# An antibody Fv against a mycobacterial DUF732 domain

The binder covers a mostly helical surface of a DUF732 domain-containing protein from Mycobacteriaceae. One helix presents a lysine, a histidine and glutamines; another carries an acidic patch and runs into a glycine-rich loop. All structures and effects on binding are computed estimates, untested by experiment.

Target: MAAAASATAEPFASGPGEQQYLAAVDQYLLRPRPTDDVVLKAGHQACQVRRSGGSSDDAKGIIWDTLEDGGSRRFSSAEVGSVVHVAVDNLCPEVGYP

Starting Fv: VH: EVQLVESGGGLVQPGGSLRLSCAASGFTLSDYKMHWVRQAPGKGLEWVAYIRLYRGFTSYADSVKGRFTISADTSKNTAYLQMNSLRAEDTAVYYCARSLSRSDTPLRGINPDGLLYWGQGTLVTVSS VL: DIQMTQSPSSLSASVGDRVTITCRASQSILDSLAWYQQKPGKAPKLLIYSASNLQSGVPSRFSGSRSGTDFTLTISSLQPEDFATYYCQQDFSLQYTFGQGTKVEIK

Here is the predicted structure of the unmutated complex.
């Protein structure tokens, strides 16, 4: 199933940061996980929150809903926090930590 | 059958306040994103706000931020839009709408944010 | 905010014509775009979600596609009931935005 998800992700992940982000998410998010388009949307939403001055906790709360809207499963606080972390590292490193 | 019914529109003077209601039936409000979208007479659609009750998140268009508050009462299965400091440019038909969910589509893992169900709209007129 | 620039603002076409309406996003929004049809005095109707997925009950003559930040709604063979205004809407960011609309008039 991972191979099929990787095959369908190519139209969405267009830059090196997005490819690195998806790869990093696979290391932290246990399966099943949402499709690549949902995971990318969540990452960019996390960055939108952080760029607007929101905290990592603010970003976590918002993308938690995005990740769960796809219906694959509920996610733990640690998993969602990891997604925020790798999104900052790979999609919006300029916002820094926390 | 899913239904959304707006109410509470009317005539109000600039600077006034008005509260719109969106009564939902056929689904549990707390499981979905609920939106308000407005349309000024003869103009296009403008998204106003949404609420997702499960984790309590709201978002607002910049044009209404600080003046409008979206909320919900789960015991009445009703969403609300409190509109304060109303201006002439807030004159519009206000629709409530519910987003897609995975139960509305055969695809899993897709984030279904399209606005599938809409109410009939309620007219708000802001004039002196 | 992400701006959605919709073109054309209006068009006239004959029954049976292929009609194409375009939306351009001011930044990447992946496939997070929906298309709506609205007839006068009525609420909008969802046609397409996630750029290319046809909503249940929508005729197969409607289709959507994406190329980068350009999104296209196509009506393969225009019918009299397709006289309406069409809107795109991005749902990528936390502040959703609509295009300004395209009015389709049948000659």
């Amino acid at each position: 199933m991972a191979a099929a998800a990787s095959a369908t992700a190519e139209p969405f992940a267009s830059g090196p940061g997005e490819q690195q982000y998806l790869a990093a998410v696979d290391q932290y998010l246990l399966r099943p996980r949402p499709t690549d388009d949902v995971v990318l949307k969540a990452g960019h939403q996390a960055c939108q929150v952080r760029r607007s001055g929101g905290s990592s906790d603010d970003a976590k709360g918002i993308i938690w809903d995005t990740l769960e809207d796809g219906g694959s499963r509920r996610f733990s606080s640690a998993e969602v926090g990891s997604v925020v972390h790798v999104a900052v590292d790979n999609l919006c490193p300029e916002v820094g930590y926390p | 059958e899913v239904q959304l019914v707006e109410s509470g529109g009317g005539l109000v003077q600039p600077g006034g306040s008005l509260r719109l209601s969106c009564a939902a039936s056929g689904f549990t409000l707390s499981d979905y994103k609920m939106h308000w979208v407005r349309q000024a007479p003869g103009k296009g659609l403008e998204w106003v706000a949404y609420i997702r009750l499960y984790r309590g998140f709201t978002s607002y268009a910049d044009s209404v931020k600080g003046r409008f508050t979206i909320s919900a009462d789960t015991s009445k299965n009703t969403a609300y839009l409190q509109m304060n400091s109303l201006r002439a440019e807030d004159t519009a038909v206000y629709y409530c709408a519910r987003s897609l969910s995975r139960s509305d589509t055969p695809l899993r893992g897709i984030n279904p944010d399209g606005l599938l169900y809409w109410g009939q709209g309620t007219l708000v007129t802001v004039s002196s | 905010d992400i701006q959605m620039t919709q073109s054309p603002s209006s068009l006239s076409a004959s029954v049976g014509d292929r009609v194409t309406i375009t939306c351009r996003a001011s930044q990447s929004i992946l496939d997070s775009l929906a298309w709506y049809q609205q007839k006068p005095g009525k609420a909008p109707k969802l046609l397409i979600y996630s750029a290319s997925n046809l909503q249940s009950g929508v005729p197969s003559r409607f289709s959507g596609s994406r190329s980068g930040t350009d999104f296209t709604l196509t009506i393969s063979s225009l019918q009299p009931e397709d006289f309406a205004t069409y809107y795109c809407q991005q749902d990528f960011s936390l502040q959703y935005t609509f295009g300004q609309g395209t009015k389709v008039e049948i000659k």

Numbering is sequential along each chain. Binder residues are marked VH or VL, and unmarked residues are the target's. Each round mutates the reference, the best design so far.

## Around Lys41 and the glycine-rich loop

Round 1, VH D113F, leaves computed binding about level. In CDR-H3, VH Asp113 forms a salt bridge with Lys41 but sits near the like-charged Asp69. Phenylalanine makes no steady contact, so losing both attraction and repulsion may even out. The starting design remains the reference.

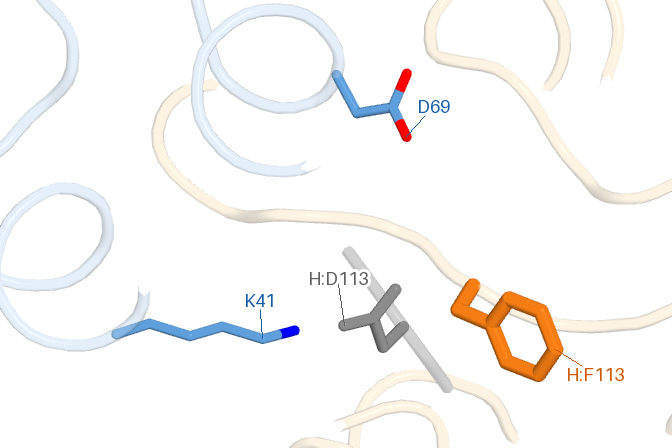
VH D113F near Lys41 and Asp69, with the old side chain gray, the new one orange and target residues blue. Here and below, any dashes link polar atoms that lie close in one sampled model; the text counts only contacts that most of the models share.

Round 2, VH Y54F + VL F92I + VL S93P, is far inferior by the score and is dropped. In the reference, VH Tyr54 hydrogen-bonds to Arg74, VL Phe92 rests against Lys41 and His44, and VL Ser93 grazes Gln48. The variant has no reliable pose; the lost hydroxyl, the lost ring or a stiffened CDR-L3 could each contribute.

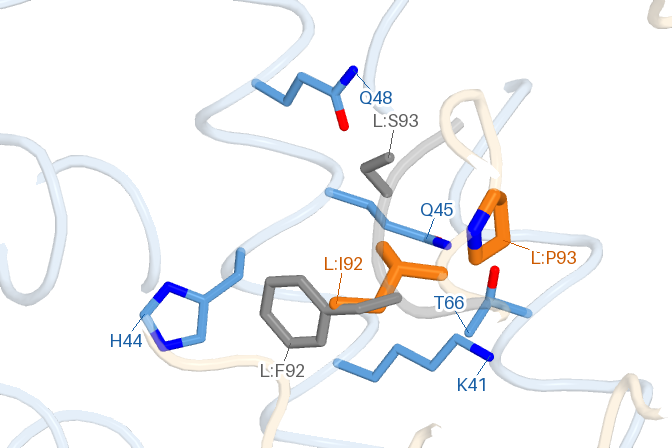
VL F92I + VL S93P laid onto the reference pose near Lys41, His44, Gln45 and Gln48.

With VH G109N in round 3, predicted binding is essentially unchanged, and the reference stays. Asparagine keeps this CDR-H3 position's backbone hydrogen bond to Thr35 and adds packing there, but the backbone bond to Gly70 disappears, apparently an even trade.

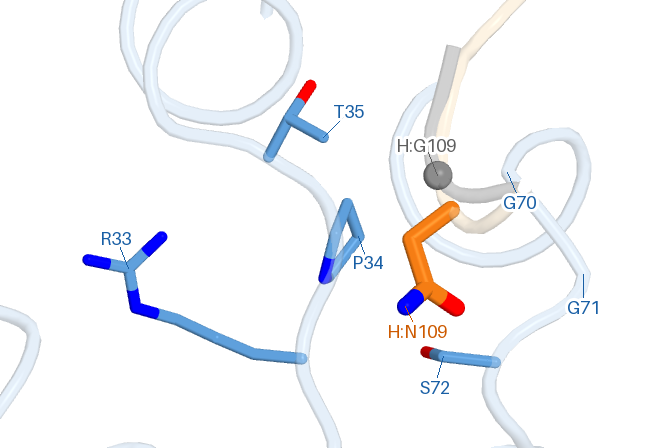
VH G109N beside Thr35 and Gly70.

Round 4, VH N111Y + VL D91E, is predicted to weaken binding and is not kept. VH Asn111 lies against Val38 and Lys41, while VL Asp91 holds Lys41 by a salt bridge and a backbone hydrogen bond. Longer side chains may crowd this lysine, although the variant's placement is too uncertain to tell.

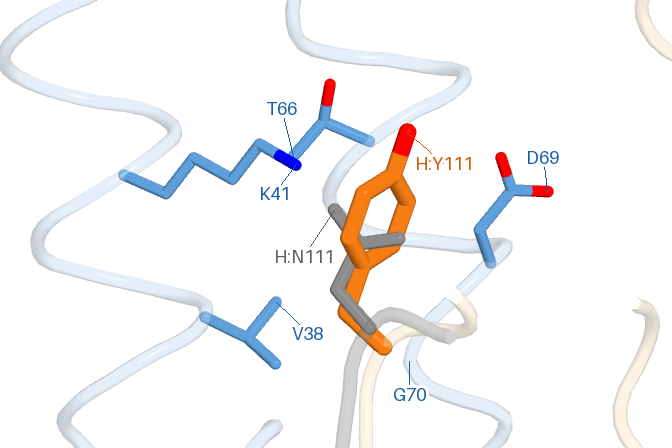
VH N111Y near Val38, Lys41 and Asp69.

## The helix faces

Computed binding falls sharply in round 5, with VH Y54D + VH R108F + VL L94Y, so the reference stands. VH Arg108 only brushes Thr35 and Gly70, whereas VL Leu94 nestles against Gln45, Gln48 and Ile62. No dependable pose emerges. Tyrosine may be too bulky there, and VH Asp54 could be repelled by the acidic patch.

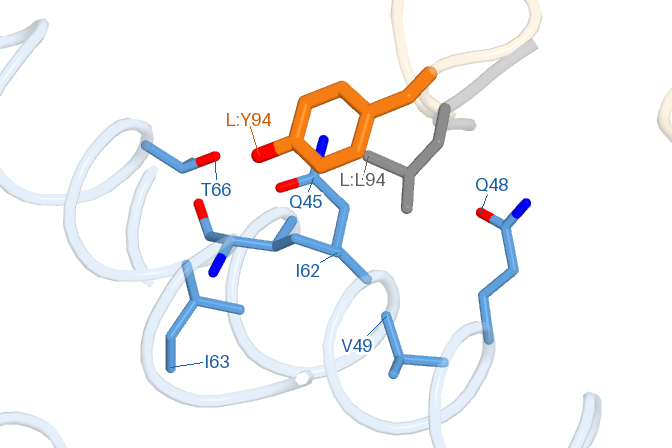
VL L94Y laid onto the reference pose near Gln45, Gln48 and Ile62.

Round 6, VL D31E + VL F92V, is expected to be a much weaker binder and is discarded. VL Asp31 in CDR-L1 originally touches Phe12. The model cannot place the variant confidently, but valine, like isoleucine earlier, lacks the broad ring that VL Phe92 lays against Lys41 and His44.

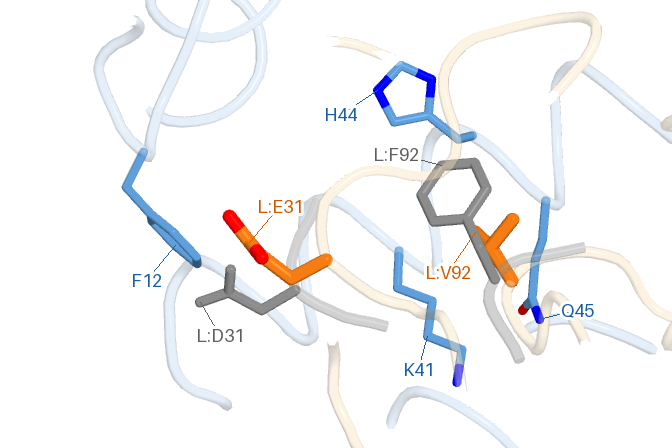
VL F92V + VL D31E near Phe12, Lys41, His44 and Gln45.

In round 7, VH R55Q + VH N111D is predicted to weaken binding greatly and is set aside. VH Arg55 in CDR-H2 leans on Trp64 and forms salt bridges with Asp65 and Glu68, which neutral glutamine cannot do. VH Asp111 would also add negative charge near Asp69. With the pose unresolved, both explanations are tentative.

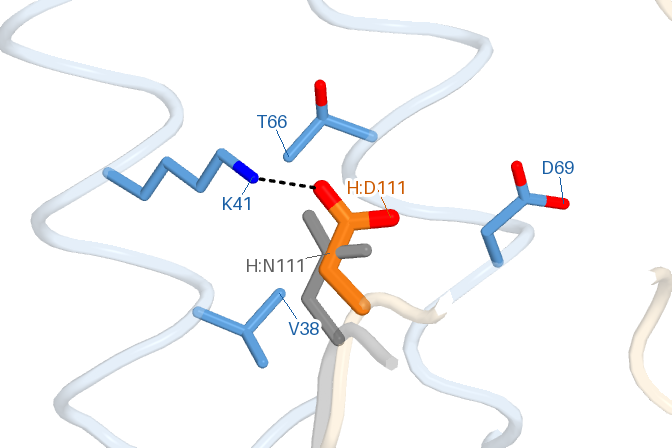
VH N111D near Val38, Lys41 and Asp69.

## The acidic patch

Round 8, VH Y54R, is predicted to strengthen binding. Tyrosine's hydrogen bond to Arg74 gives way to salt bridges with Asp65, Glu68 and Asp69. Arginine's long, positively charged side chain suits these clustered carboxylates, evidently enough to outweigh having Arg74 nearby. This variant becomes the reference.

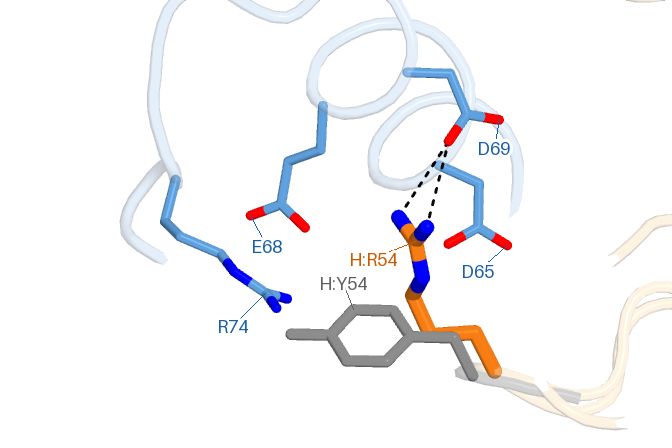
VH Y54R among Asp65, Glu68, Asp69 and Arg74.

Round 9, VH R54S + VH I110Q + VL Q95R, is far inferior by the score and is not retained. Serine gives up the salt bridges of VH Arg54 and scarcely reaches Asp65. VH position 110 stays marginal, and VL Arg95 loses glutamine's light touch on Gln48. The missing charge at VH 54 is the likeliest cause, though it is not isolated here.

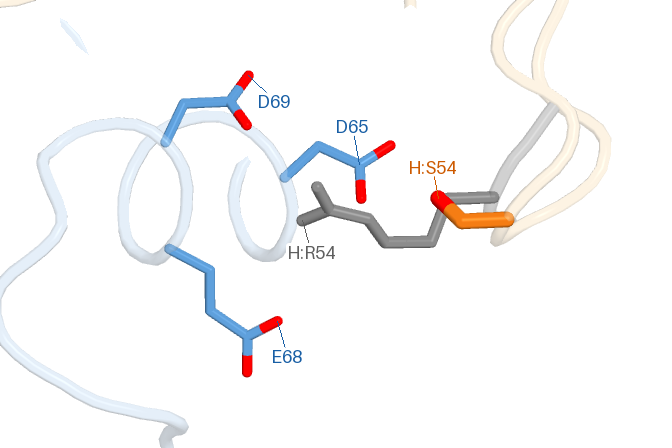
VH R54S facing Asp65, Glu68 and Asp69.

## The light-chain side and Ile62

Computed binding goes down with VL L30F + VL L94F in round 10, leaving the reference in place. VL Phe30 meets Lys41 and His44 instead of Leu40, while VL Phe94 keeps Ile62 and reaches Val49 but loses Gln45 and Gln48. The binder shifts, breaking the salt bridges from VH Arg52 to Asp69 and VH Asp113 to Lys41. The larger rings seem to fit at the expense of existing charge pairs.

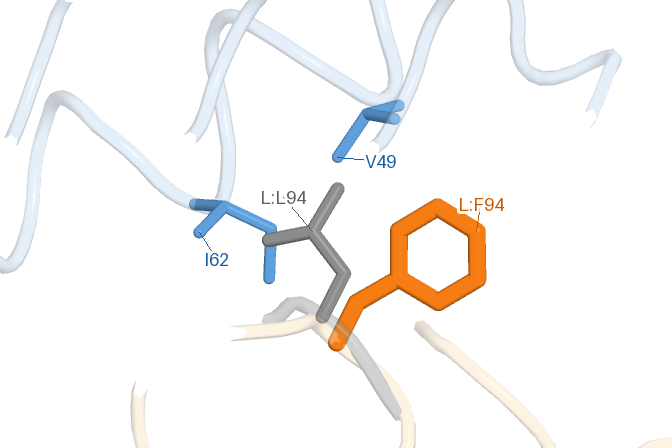
VL L94F near Val49 and Ile62, with the old binder laid onto the new pose.

Round 11, VH F57I + VL S93L, is expected to be a stronger binder. VH Ile57 keeps the CDR-H2 contact with Ile62 and adds Gly61. Where serine hardly met Gln48, VL Leu93 lies along His44, Gln45 and Gln48. Closer packing on the helices plausibly offsets the loss of VL Asp91's salt bridge to Lys41. Neither mutation can be credited alone, and both enter the reference.

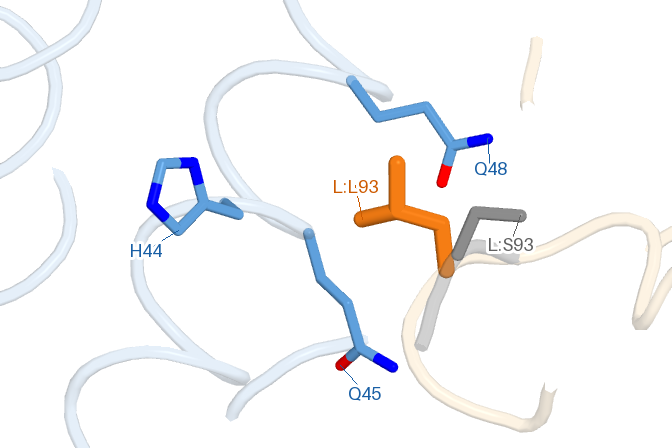
VL S93L beside His44, Gln45 and Gln48.

VL L30F alone, in round 12, sends computed binding far down and is not adopted. Leucine contacts Asp37 and Leu40; phenylalanine keeps Leu40 but swaps Asp37 for Phe12, and VH Arg102 leaves Gly71. These modest changes do not explain so large a drop.

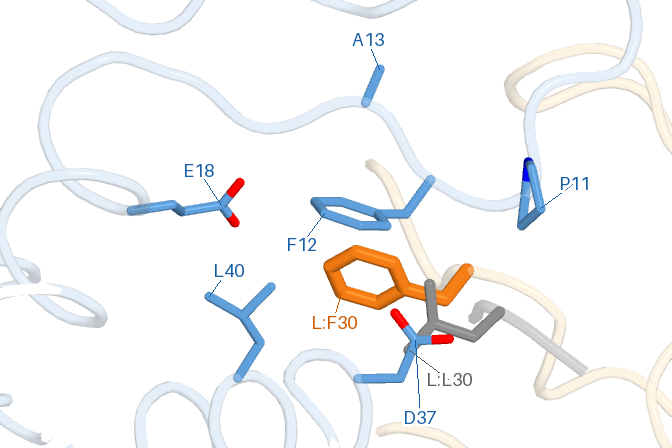
VL L30F near Phe12, Asp37 and Leu40.

Round 13, VH I57F + VL L30F + VL L94F, is expected to be a far weaker binder and is dropped. VH Phe57 trades Ile62 for Trp64 and Asp65, VL Phe30 moves to His44, and VL Phe94 loses Gln48. As in round 10, which shares the VL pair, the binder shifts. VL Asp91's backbone bond and VL Phe92's packing against Lys41 both vanish, suggesting that the added bulk displaces CDR-L3.

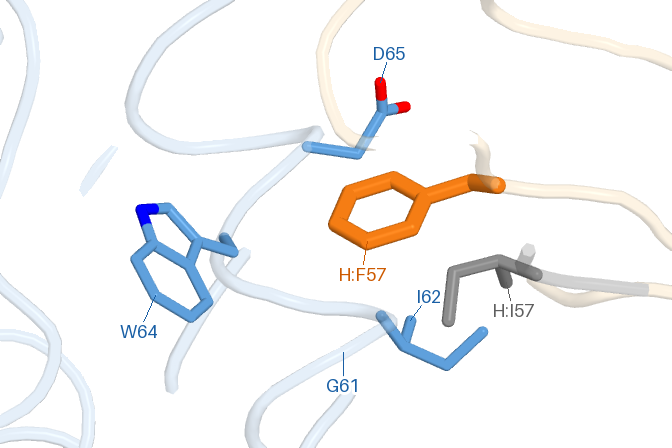
VH I57F near Gly61, Ile62, Trp64 and Asp65.

## Phe12 and the CDR-H3 contacts

Round 14, VH P112V + VL L30F + VL D31N, is superior by the score. VH Val112 packs against Asp69 and Gly70, where proline had no steady contact, and VH Gly109 gains backbone bonds to Thr35 and Gly70. VL Phe30 now adds Phe12 while keeping Asp37 and Leu40. Neutral VL Asn31 contacts Phe12 and Asp37 without aspartate's repulsion from the latter. Given round 12, the ring appears to depend on one or both companion mutations. All three join the reference.

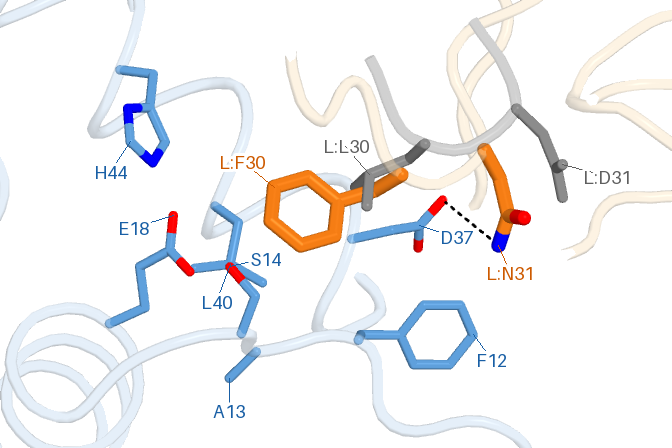
VL L30F + VL D31N near Phe12, Asp37 and Leu40.

Round 15, VH R102N + VH N111K, is predicted to weaken binding substantially and is not kept. VH Asn102 only skims the loop where arginine rested on Gly71. VH Lys111 gains a salt bridge with Asp69 but replaces a hydrogen bond to Lys41 with a like-charge encounter. VH Arg55 also loses its salt bridge to Asp65, so the new pairing seems to cost more than it brings.

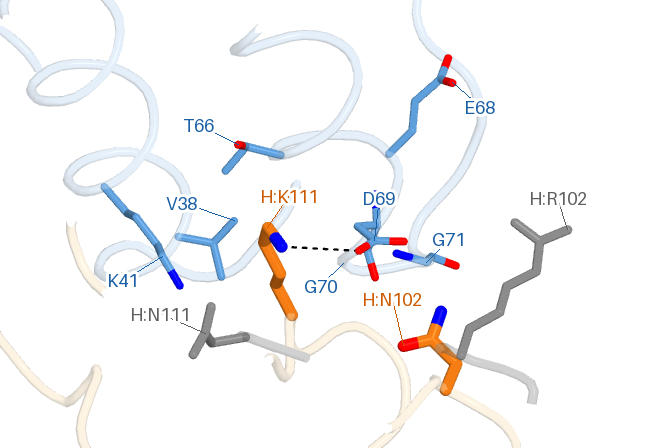
VH N111K + VH R102N near Lys41, Asp69 and Gly71.

## What the target wants

The best design is that of round 14, carrying VH Y54R + VH F57I + VH P112V + VL L30F + VL D31N + VL S93L. It has a confidently modeled interface and is expected to be a far stronger binder than the start.

Final Fv: VH: EVQLVESGGGLVQPGGSLRLSCAASGFTLSDYKMHWVRQAPGKGLEWVAYIRLRRGITSYADSVKGRFTISADTSKNTAYLQMNSLRAEDTAVYYCARSLSRSDTPLRGINVDGLLYWGQGTLVTVSS VL: DIQMTQSPSSLSASVGDRVTITCRASQSIFNSLAWYQQKPGKAPKLLIYSASNLQSGVPSRFSGSRSGTDFTLTISSLQPEDFATYYCQQDFLLQYTFGQGTKVEIK

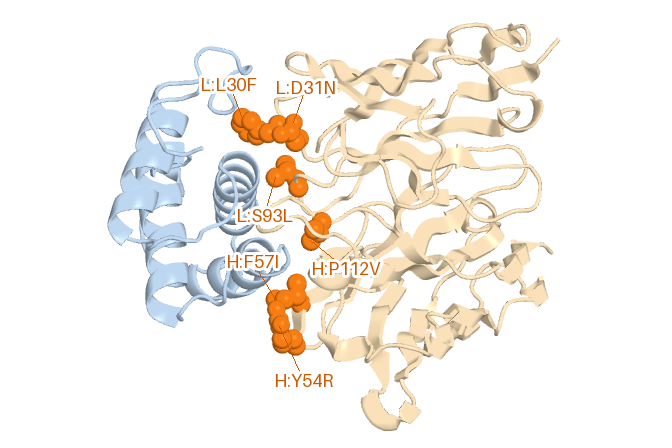
The final complex, with the target pale blue, the binder pale orange and side chains that differ from the start as orange spheres.

The predictions favor arginines at VH 52, 54 and 55 facing Asp65, Glu68 and Asp69, with VH Arg54 the one gain shown in isolation. Around Lys41 they favor keeping VL Asp91, VL Phe92 and neutral VH Asn111, while VH Asp113 appears dispensable. Aliphatic side chains suit VH 57, VL 93 and VL 94 along the helices, and VH 112 beside Gly70. VL Phe30 is favored only in the company of VL Asn31 and VH Val112.

The changes to avoid, on evidence from combined mutations, are removing positive charge from CDR-H2, shrinking VL Phe92, placing an aromatic ring at VL 94, and adding bulk or charge at VH 111.